# Tuning an antibody Fv against NHP2-like protein 1

The starting design is an antibody Fv modelled against NHP2-like protein 1, an RNA-binding protein.

Target: MTEADVNPKAYPLADAQLTKTLLDLVQQSCNYKQLRKGANEATKTLNRGISEFIVMAADAEPLEIILHLPLLCEDKNVPYVFVRSKQALGRACGVSRPVIACSVTIKEGSQLKPQIQSVQQSIERLLV

Starting design: VH: QVQLVQSGAEVKKPGSSVKVSCKASGYTGKVLTIEWVRQAPGQGLEWMGIILFLNDITDYNQRFKGRVTITADESTSTAYMELSSLRSEDTAVYYCARGLDKRRPFFELWGQGTLVTVSS VL: DIVMTQTPLSLSVTPGQPASISCRSSQSLVDDFGKTYLHWYLQKPGQSPQLLIYEVSNRASGVPDRFSGSGSGTDFTLKISRVEAEDVGVYYCMQNLLTPRTFGQGTKLEIK

Modelled complex:
Amino acid sequence: MTEADVNPKAYPLADAQLTKTLLDLVQQSCNYKQLRKGANEATKTLNRGISEFIVMAADAEPLEIILHLPLLCEDKNVPYVFVRSKQALGRACGVSRPVIACSVTIKEGSQLKPQIQSVQQSIERLLV
Amino acid sequence: QVQLVQSGAEVKKPGSSVKVSCKASGYTGKVLTIEWVRQAPGQGLEWMGIILFLNDITDYNQRFKGRVTITADESTSTAYMELSSLRSEDTAVYYCARGLDKRRPFFELWGQGTLVTVSS
Amino acid sequence: DIVMTQTPLSLSVTPGQPASISCRSSQSLVDDFGKTYLHWYLQKPGQSPQLLIYEVSNRASGVPDRFSGSGSGTDFTLKISRVEAEDVGVYYCMQNLLTPRTFGQGTKLEIK
């Protein structure tokens, strides 16, 4: 249930407060058409250089199917973070099934930019 | 002043294992990744794998499938590469290189190399 | 895996003359924003590889301006405008768009 249940490779792991902020922003990003859902879609946005940050679920089974994303994010200098629940991430993405990874994408002139930048800074502090 | 210092040359018998160390010194921040590359005598460069120090995430060249293990000790800024079930064709110089770095070019920094000789 | 192919595999050059080395990748090394993940290294006799050119055309620190890189997509070239004795060694192109990182076969440069 707690940290003892979380795979240590699912790092950095957002605390409860950051998780709420992340999931609210993911939901808003979906509404503003700045969200790609799924591990494959997240990979595509990273390879295309259009990702603002990546959110992953620490309870992905098996976790290994998304572990290429932290390496790719470092390669592309994109902030990344894990939340505990793929169910919660799925709900934030506006779908009725689990989501194990998603990408908040770059949109020129986005009204979400201040919140995105604030979250990017919060994530970067965890990665230091 | 930043440098990668590797452990010394080794002579091994077939079927055994070797563990090569790579210490990053002079680093002002955390080491992000170390990658391993080998070169058999008279041959080109062959990438072996990468470790991300932050969370011990690794990726390996499938050509070594199951024989290579890369680990790190963040407190000493040291990476280790272990190659098991050694064969004569594993005779090579093994290099570590600093991989990803937000402010420096890729593979700008290399270790001095570690010769591993596998002979019966 | 991305295959990197170098030509020629060997060069013998008179000092002061130009040299050119070609590298071709099996797929594009360019991302959607134009960053290209192609780098050149020189391995001098008895030494570790050293970075010469990163991201196609940027000279690494301390690399003389007689070295230049060019190319796009899948076709890349390293040029040495005037070869000097210190330039002997094996030249490698390498891609880091994906893992595994892959190198060309190497081009050995010798002085005539």

All structures and outcomes here are computed, and none is confirmed by experiment. Numbering is sequential along each chain.

Heavy-chain CDR-H2 sets Ile50, Leu52 and Ile57 against a helical target patch of Leu67, Pro70, Leu71 and Glu74, while its Leu54, Asn55 and Asp56 meet the target's Lys9–Tyr11 loop. Light-chain Asp32 and Arg101 form salt bridges with target Arg48 and Asp75, respectively. Light-chain Phe33 covers target Gly49, Ile50 and Ile106, and light-chain Tyr37 rests against target Lys76.

## 1. Heavy-chain D59L / light-chain F33R

This mutant is predicted to bind more tightly than the start and becomes the working design. Leu59 sits against target Leu71, which aspartate only grazed, plausibly a better hydrophobic match. Arg33 keeps phenylalanine's contacts with target Ile50 and Ile106 but loses Gly49. Neither mutation can be credited alone.

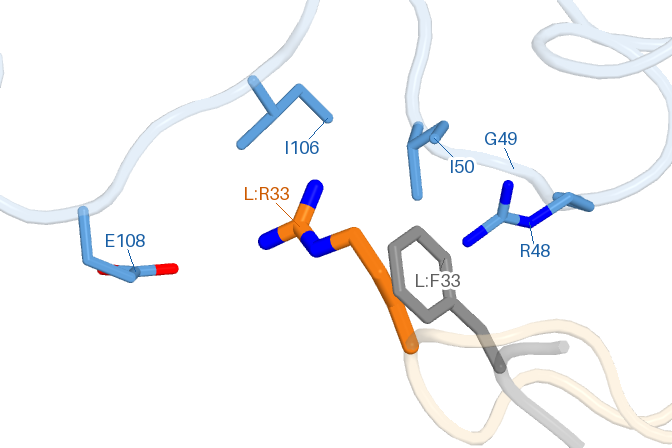
Light-chain F33R, old side chain gray and new orange, is shown with target Gly49, Ile50 and Ile106 in blue. Throughout, dashed lines are the polar contacts of just the one model drawn; the text counts only contacts that most of the models share.

## 2. Heavy-chain I57R / light-chain D31I

Predicted affinity is lower than the working design's. Arg57 hydrogen-bonds to the target's Glu64 backbone but leaves Pro70, while Ile31 loses target Arg48. The pose shifts and CDR-H2 loses hydrogen bonds to target Lys9 and Tyr11, perhaps because arginine fits the hydrophobic patch poorly.

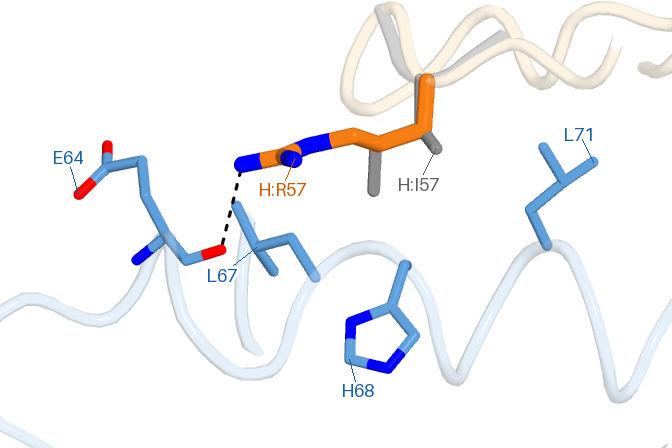
Heavy-chain I57R appears near target Glu64, Leu67 and Leu71, with the old binder overlaid on the new pose.

## 3. Light-chain Y37Q/R101K

The pair is computed to be strongly unfavorable. Tyrosine's contact with target Lys76 and arginine's salt bridge to target Asp75 both vanish as the pose shifts. Lysine keeps the charge but may lack the necessary reach.

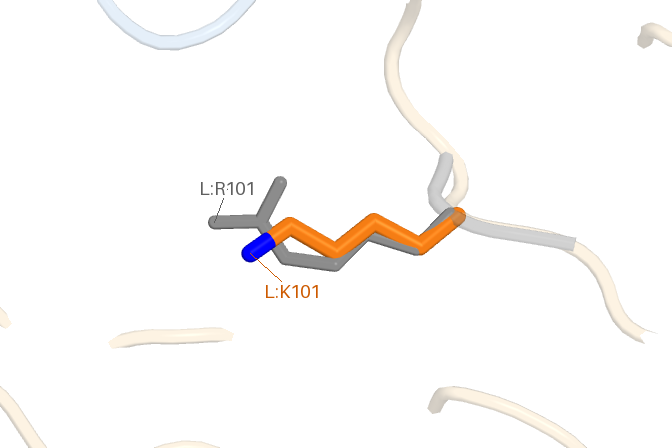
Light-chain R101K is shown with the old binder overlaid on the new pose and no target residue near enough to draw.

## 4. Heavy-chain L52D/D56Q

These mutations are predicted to be very harmful. Leu52 lay against target Pro70 and Glu74, and the backbone of Asp56 bonded to target Lys9. The mutant cannot be placed reliably, so repulsion between Asp52 and target Glu74 remains a conjecture.

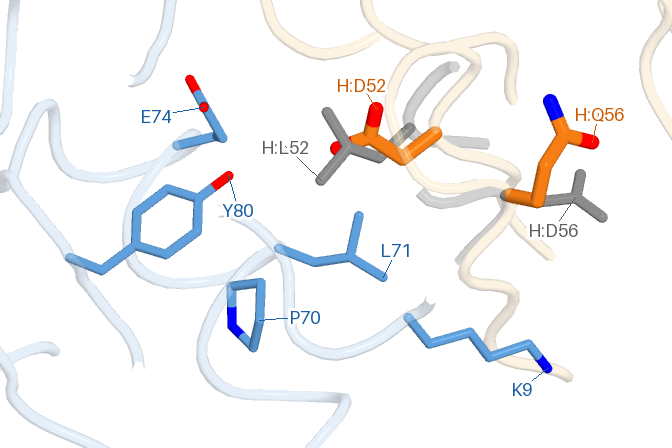
Heavy-chain L52D/D56Q is shown with target Lys9, Pro70 and Glu74.

## 5. Heavy-chain L54R/D56G / light-chain R33N

The combination is predicted to diminish binding. Arg54 and Asn33 gain hydrogen bonds to the target backbone at Leu127 and Gly49. However, Gly56 loses the bond to target Lys9, and Asn33 leaves target Ile50 and Ile106, losses that may outweigh the gains.

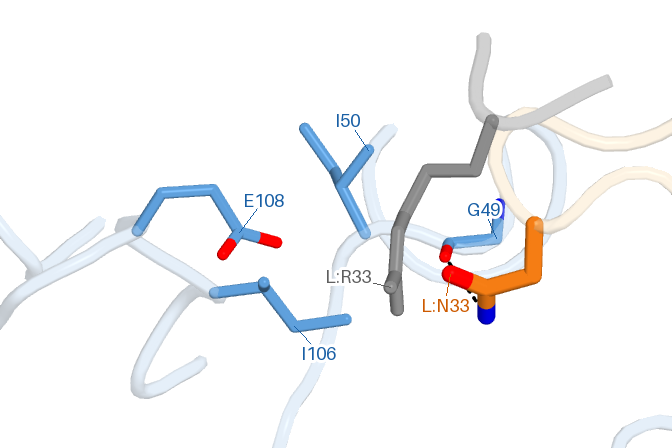
Light-chain R33N appears beside target Gly49, Ile50 and Ile106.

## 6. Heavy-chain L52W / light-chain N96K

Predicted affinity is far lower, and no dependable pose emerges. Tryptophan may overfill leucine's place beside target Pro70 and Glu74. Asn96 only brushed target Asp75 and Lys76, and lysine could repel the latter.

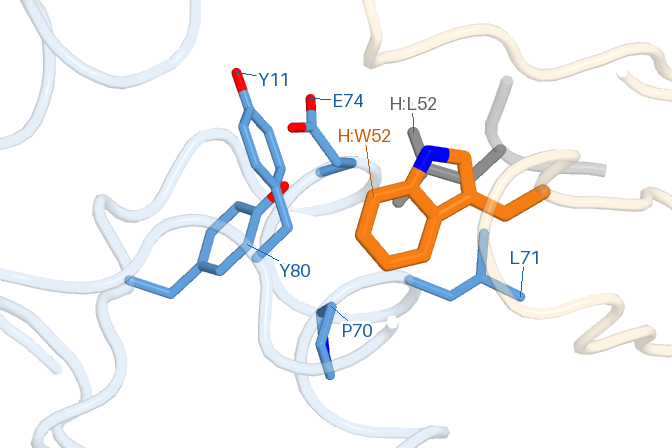
Heavy-chain L52W is drawn with target Pro70, Glu74 and Tyr80.

## 7. Heavy-chain L52H / light-chain R33S

This mutant is predicted to bind much more weakly. Its placement is uncertain, but polar histidine may replace leucine poorly against target Pro70, and serine may be too short to reach target Ile50 and Ile106.

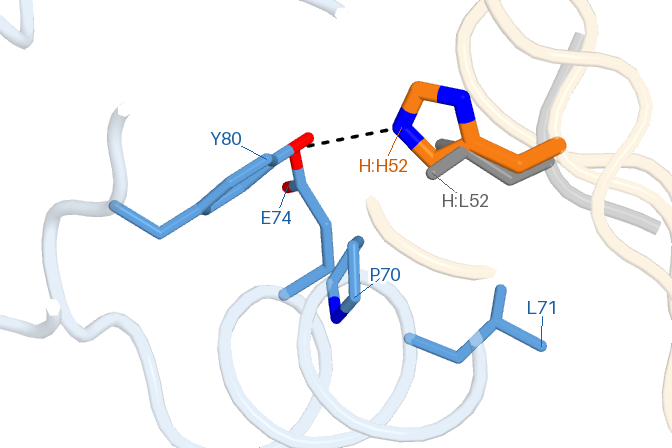
Heavy-chain L52H appears with target Pro70, Leu71 and Glu74.

## 8. Heavy-chain L54R / light-chain V56A

The pair is predicted to boost binding and joins the working design. Arg54 lies against target Tyr11, as leucine did, and light-chain position 56 has no lasting target contact before or after. These contacts do not explain the gain. Mutant 5 also carried L54R, suggesting that its other mutations caused that loss.

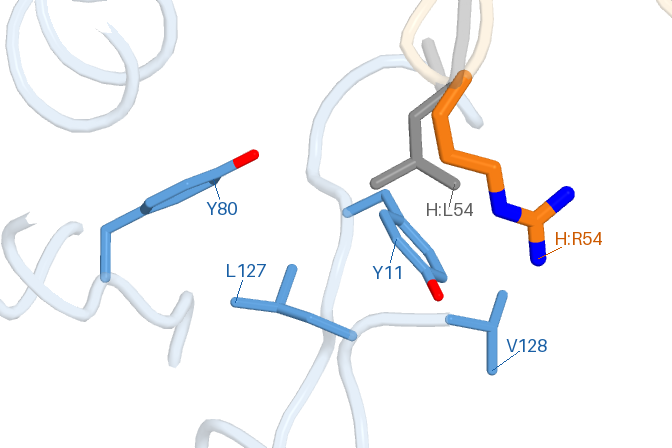
Heavy-chain L54R is shown near target Tyr11 and Leu127.

## 9. Heavy-chain R54V / light-chain R33Y

Together these are computed to be highly unfavorable. Val54 still meets target Tyr11. Tyr33 adds contacts with target Gly49 and Ile50 but forfeits the salt bridge that Arg33 makes to target Glu108 in the working design. Losing either positive charge could matter.

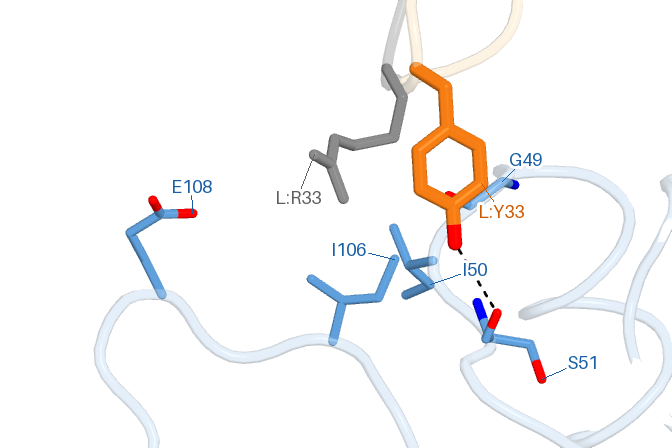
Light-chain R33Y is drawn with target Gly49, Ile106 and Glu108.

## 10. Heavy-chain R54M / light-chain Y37Q

Predicted affinity falls sharply. Met54 retains target Tyr11, but Gln37 loses target Lys76, the pose shifts, and light-chain Asp32 separates from target Arg48. Both Y37Q mutants shift, suggesting that the tyrosine helps seat the light chain.

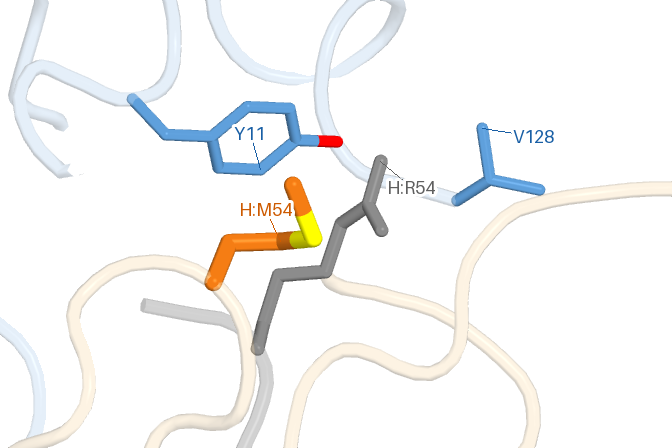
Heavy-chain R54M appears with target Tyr11 and Val128.

## 11. Heavy-chain I50V / light-chain D32F

These mutations are predicted to be harmless but bring no clear gain and are not kept. Val50 still reaches target Leu71. Phe32 loses the salt bridge to target Arg48 but keeps their backbone hydrogen bond, and new packing against target Ile50 may compensate.

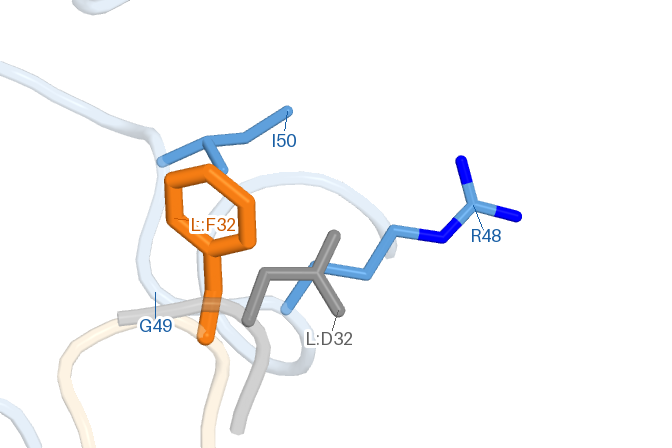
Light-chain D32F is shown beside target Arg48, Gly49 and Ile50.

## 12. Heavy-chain L32K/R54W / light-chain D32Y

Weaker binding is predicted. Heavy-chain Lys32 gains a salt bridge to target Glu74, while light-chain Tyr32 loses one to target Arg48. Trp54 spreads onto target Glu74 and Leu127, and its bulk may disturb its neighbors: heavy-chain Leu52 leaves target Pro70, and Asn55 loses its hydrogen bonds to target Lys9 and Tyr11.

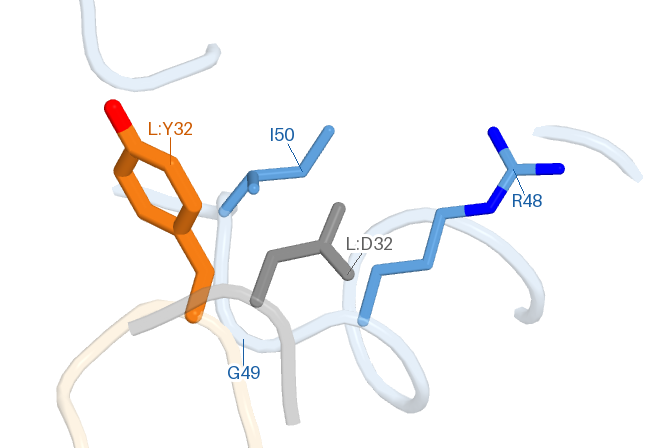
Light-chain D32Y is drawn with target Arg48, Gly49 and Ile50.

## 13. Heavy-chain R54I/E108A

This pair is computed to be unfavorable. Ile54 keeps target Tyr11 and adds Leu127, but heavy-chain Asn55 loses its bond to target Lys9, a possible cause. Heavy-chain position 108 makes no persistent target contact in either form.

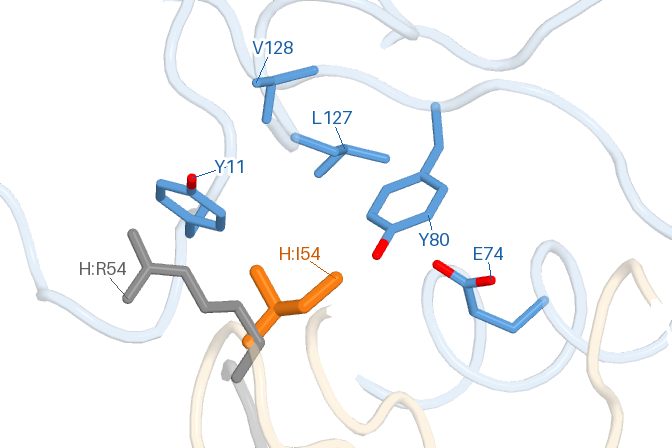
Heavy-chain R54I appears near target Tyr11 and Leu127.

## 14. Heavy-chain R54L / light-chain D31H

The mutations are predicted to diminish binding greatly. Leu54 holds target Tyr11, whereas His31 abandons target Arg48 and Gly49 and only skims Lys76 and Asn77. Both this change and the reversal of L54R may contribute.

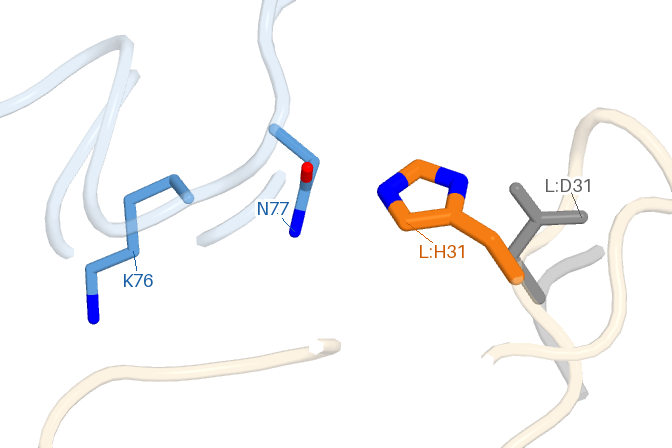
Light-chain D31H is shown near target Lys76 and Asn77, with the old binder overlaid on the new pose.

## 15. Heavy-chain N55W/L100K / light-chain L97D

Predicted affinity is lower. Trp55 keeps asparagine's hydrogen bonds and extends to target Pro70 and Tyr80, Lys100 preserves leucine's contacts, and Asp97 adds a salt bridge to target Lys76. Yet heavy-chain Leu52 and Ile57 both lose target Pro70, suggesting that tryptophan crowds them out.

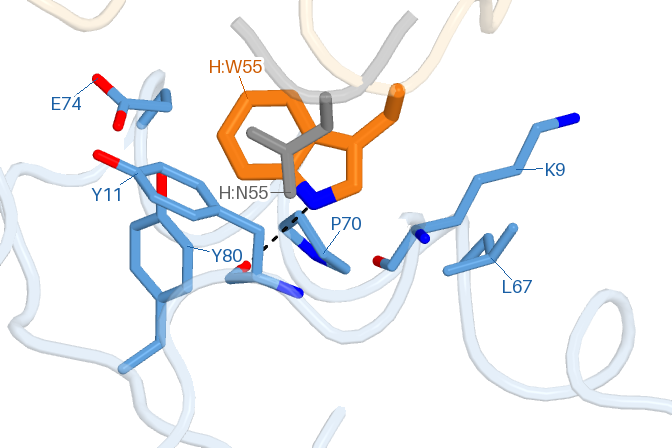
Heavy-chain N55W is drawn with target Lys9, Tyr11, Pro70 and Tyr80.

## 16. Heavy-chain L52I/R54H / light-chain L98F

This set is predicted to be severely harmful. Ile52 loses target Glu74, His54 adds target Leu127, and Phe98 loses a faint contact with target Asn47. Heavy-chain Asn55 and Ile57 also release target Lys9 and Leu71, so CDR-H2 may fit less snugly.

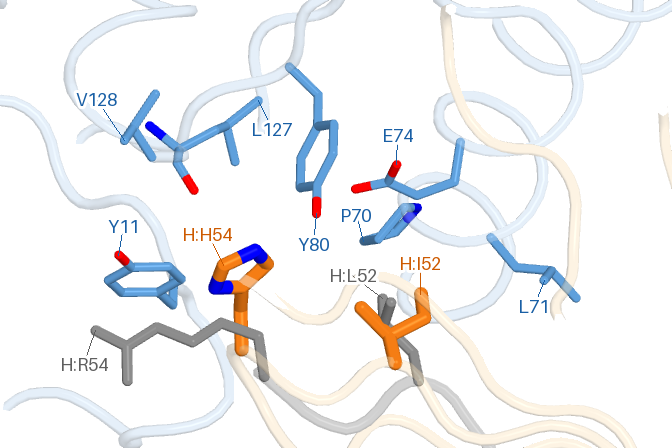
Heavy-chain L52I/R54H appears with target Tyr11, Pro70, Leu71 and Glu74.

## 17. Heavy-chain R103K / light-chain D31N/T99I

The combination is computed to be favorable and is carried forward. Lys103 and Ile99 make new, glancing contacts with target Asn77 and Asp75, while Asn31 keeps target Arg48 but loses Gly49. Heavy-chain Leu59 now reaches target His68. These small changes do not clearly explain the gain.

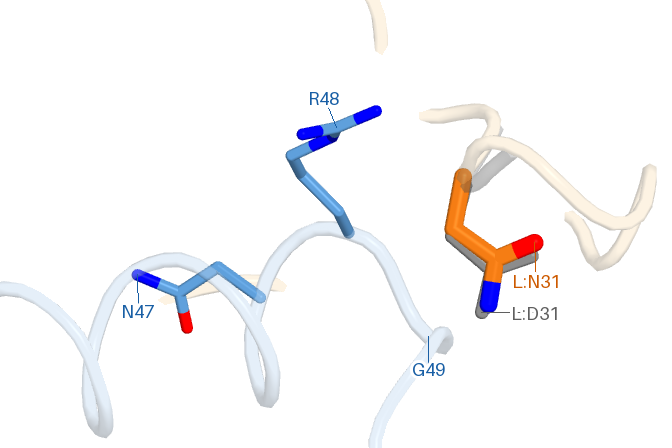
Light-chain D31N is shown with target Asn47, Arg48 and Gly49.

## What the target wants

Mutant 17 is the best design, predicted to bind far more tightly than the start. It carries heavy-chain L54R/D59L/R103K and light-chain D31N/F33R/V56A/T99I.

Final design: VH: QVQLVQSGAEVKKPGSSVKVSCKASGYTGKVLTIEWVRQAPGQGLEWMGIILFRNDITLYNQRFKGRVTITADESTSTAYMELSSLRSEDTAVYYCARGLDKKRPFFELWGQGTLVTVSS VL: DIVMTQTPLSLSVTPGQPASISCRSSQSLVNDRGKTYLHWYLQKPGQSPQLLIYEASNRASGVPDRFSGSGSGTDFTLKISRVEAEDVGVYYCMQNLLIPRTFGQGTKLEIK

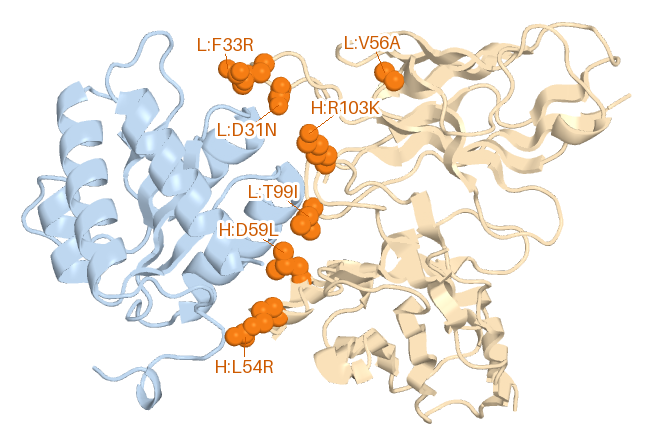
The final complex shows the target in pale blue, the binder in pale orange and side chains changed from the start as orange spheres.

Because mutations came in groups, individual preferences are inferences. In the heavy chain, the predictions favor aliphatic side chains at 50, 52, 57 and 59 against the target helix around Leu71, especially leucine at 52. They also favor Arg54 beside target Tyr11, with heavy-chain Asn55 and Asp56 hydrogen-bonding to that target loop.

In the light chain, they favor Asn31 near target Arg48, Arg33 against target Ile106, aromatic Tyr37 against target Lys76, and Arg101 paired with target Asp75. Light-chain position 32 appears to accept aspartate or phenylalanine, both keeping the backbone bond to target Arg48.

The predictions disfavor polar, bulky or beta-branched replacements for heavy-chain Leu52, glutamine at light-chain 37, and large side chains that gain contacts while loosening the existing CDR-H2 packing and hydrogen bonds.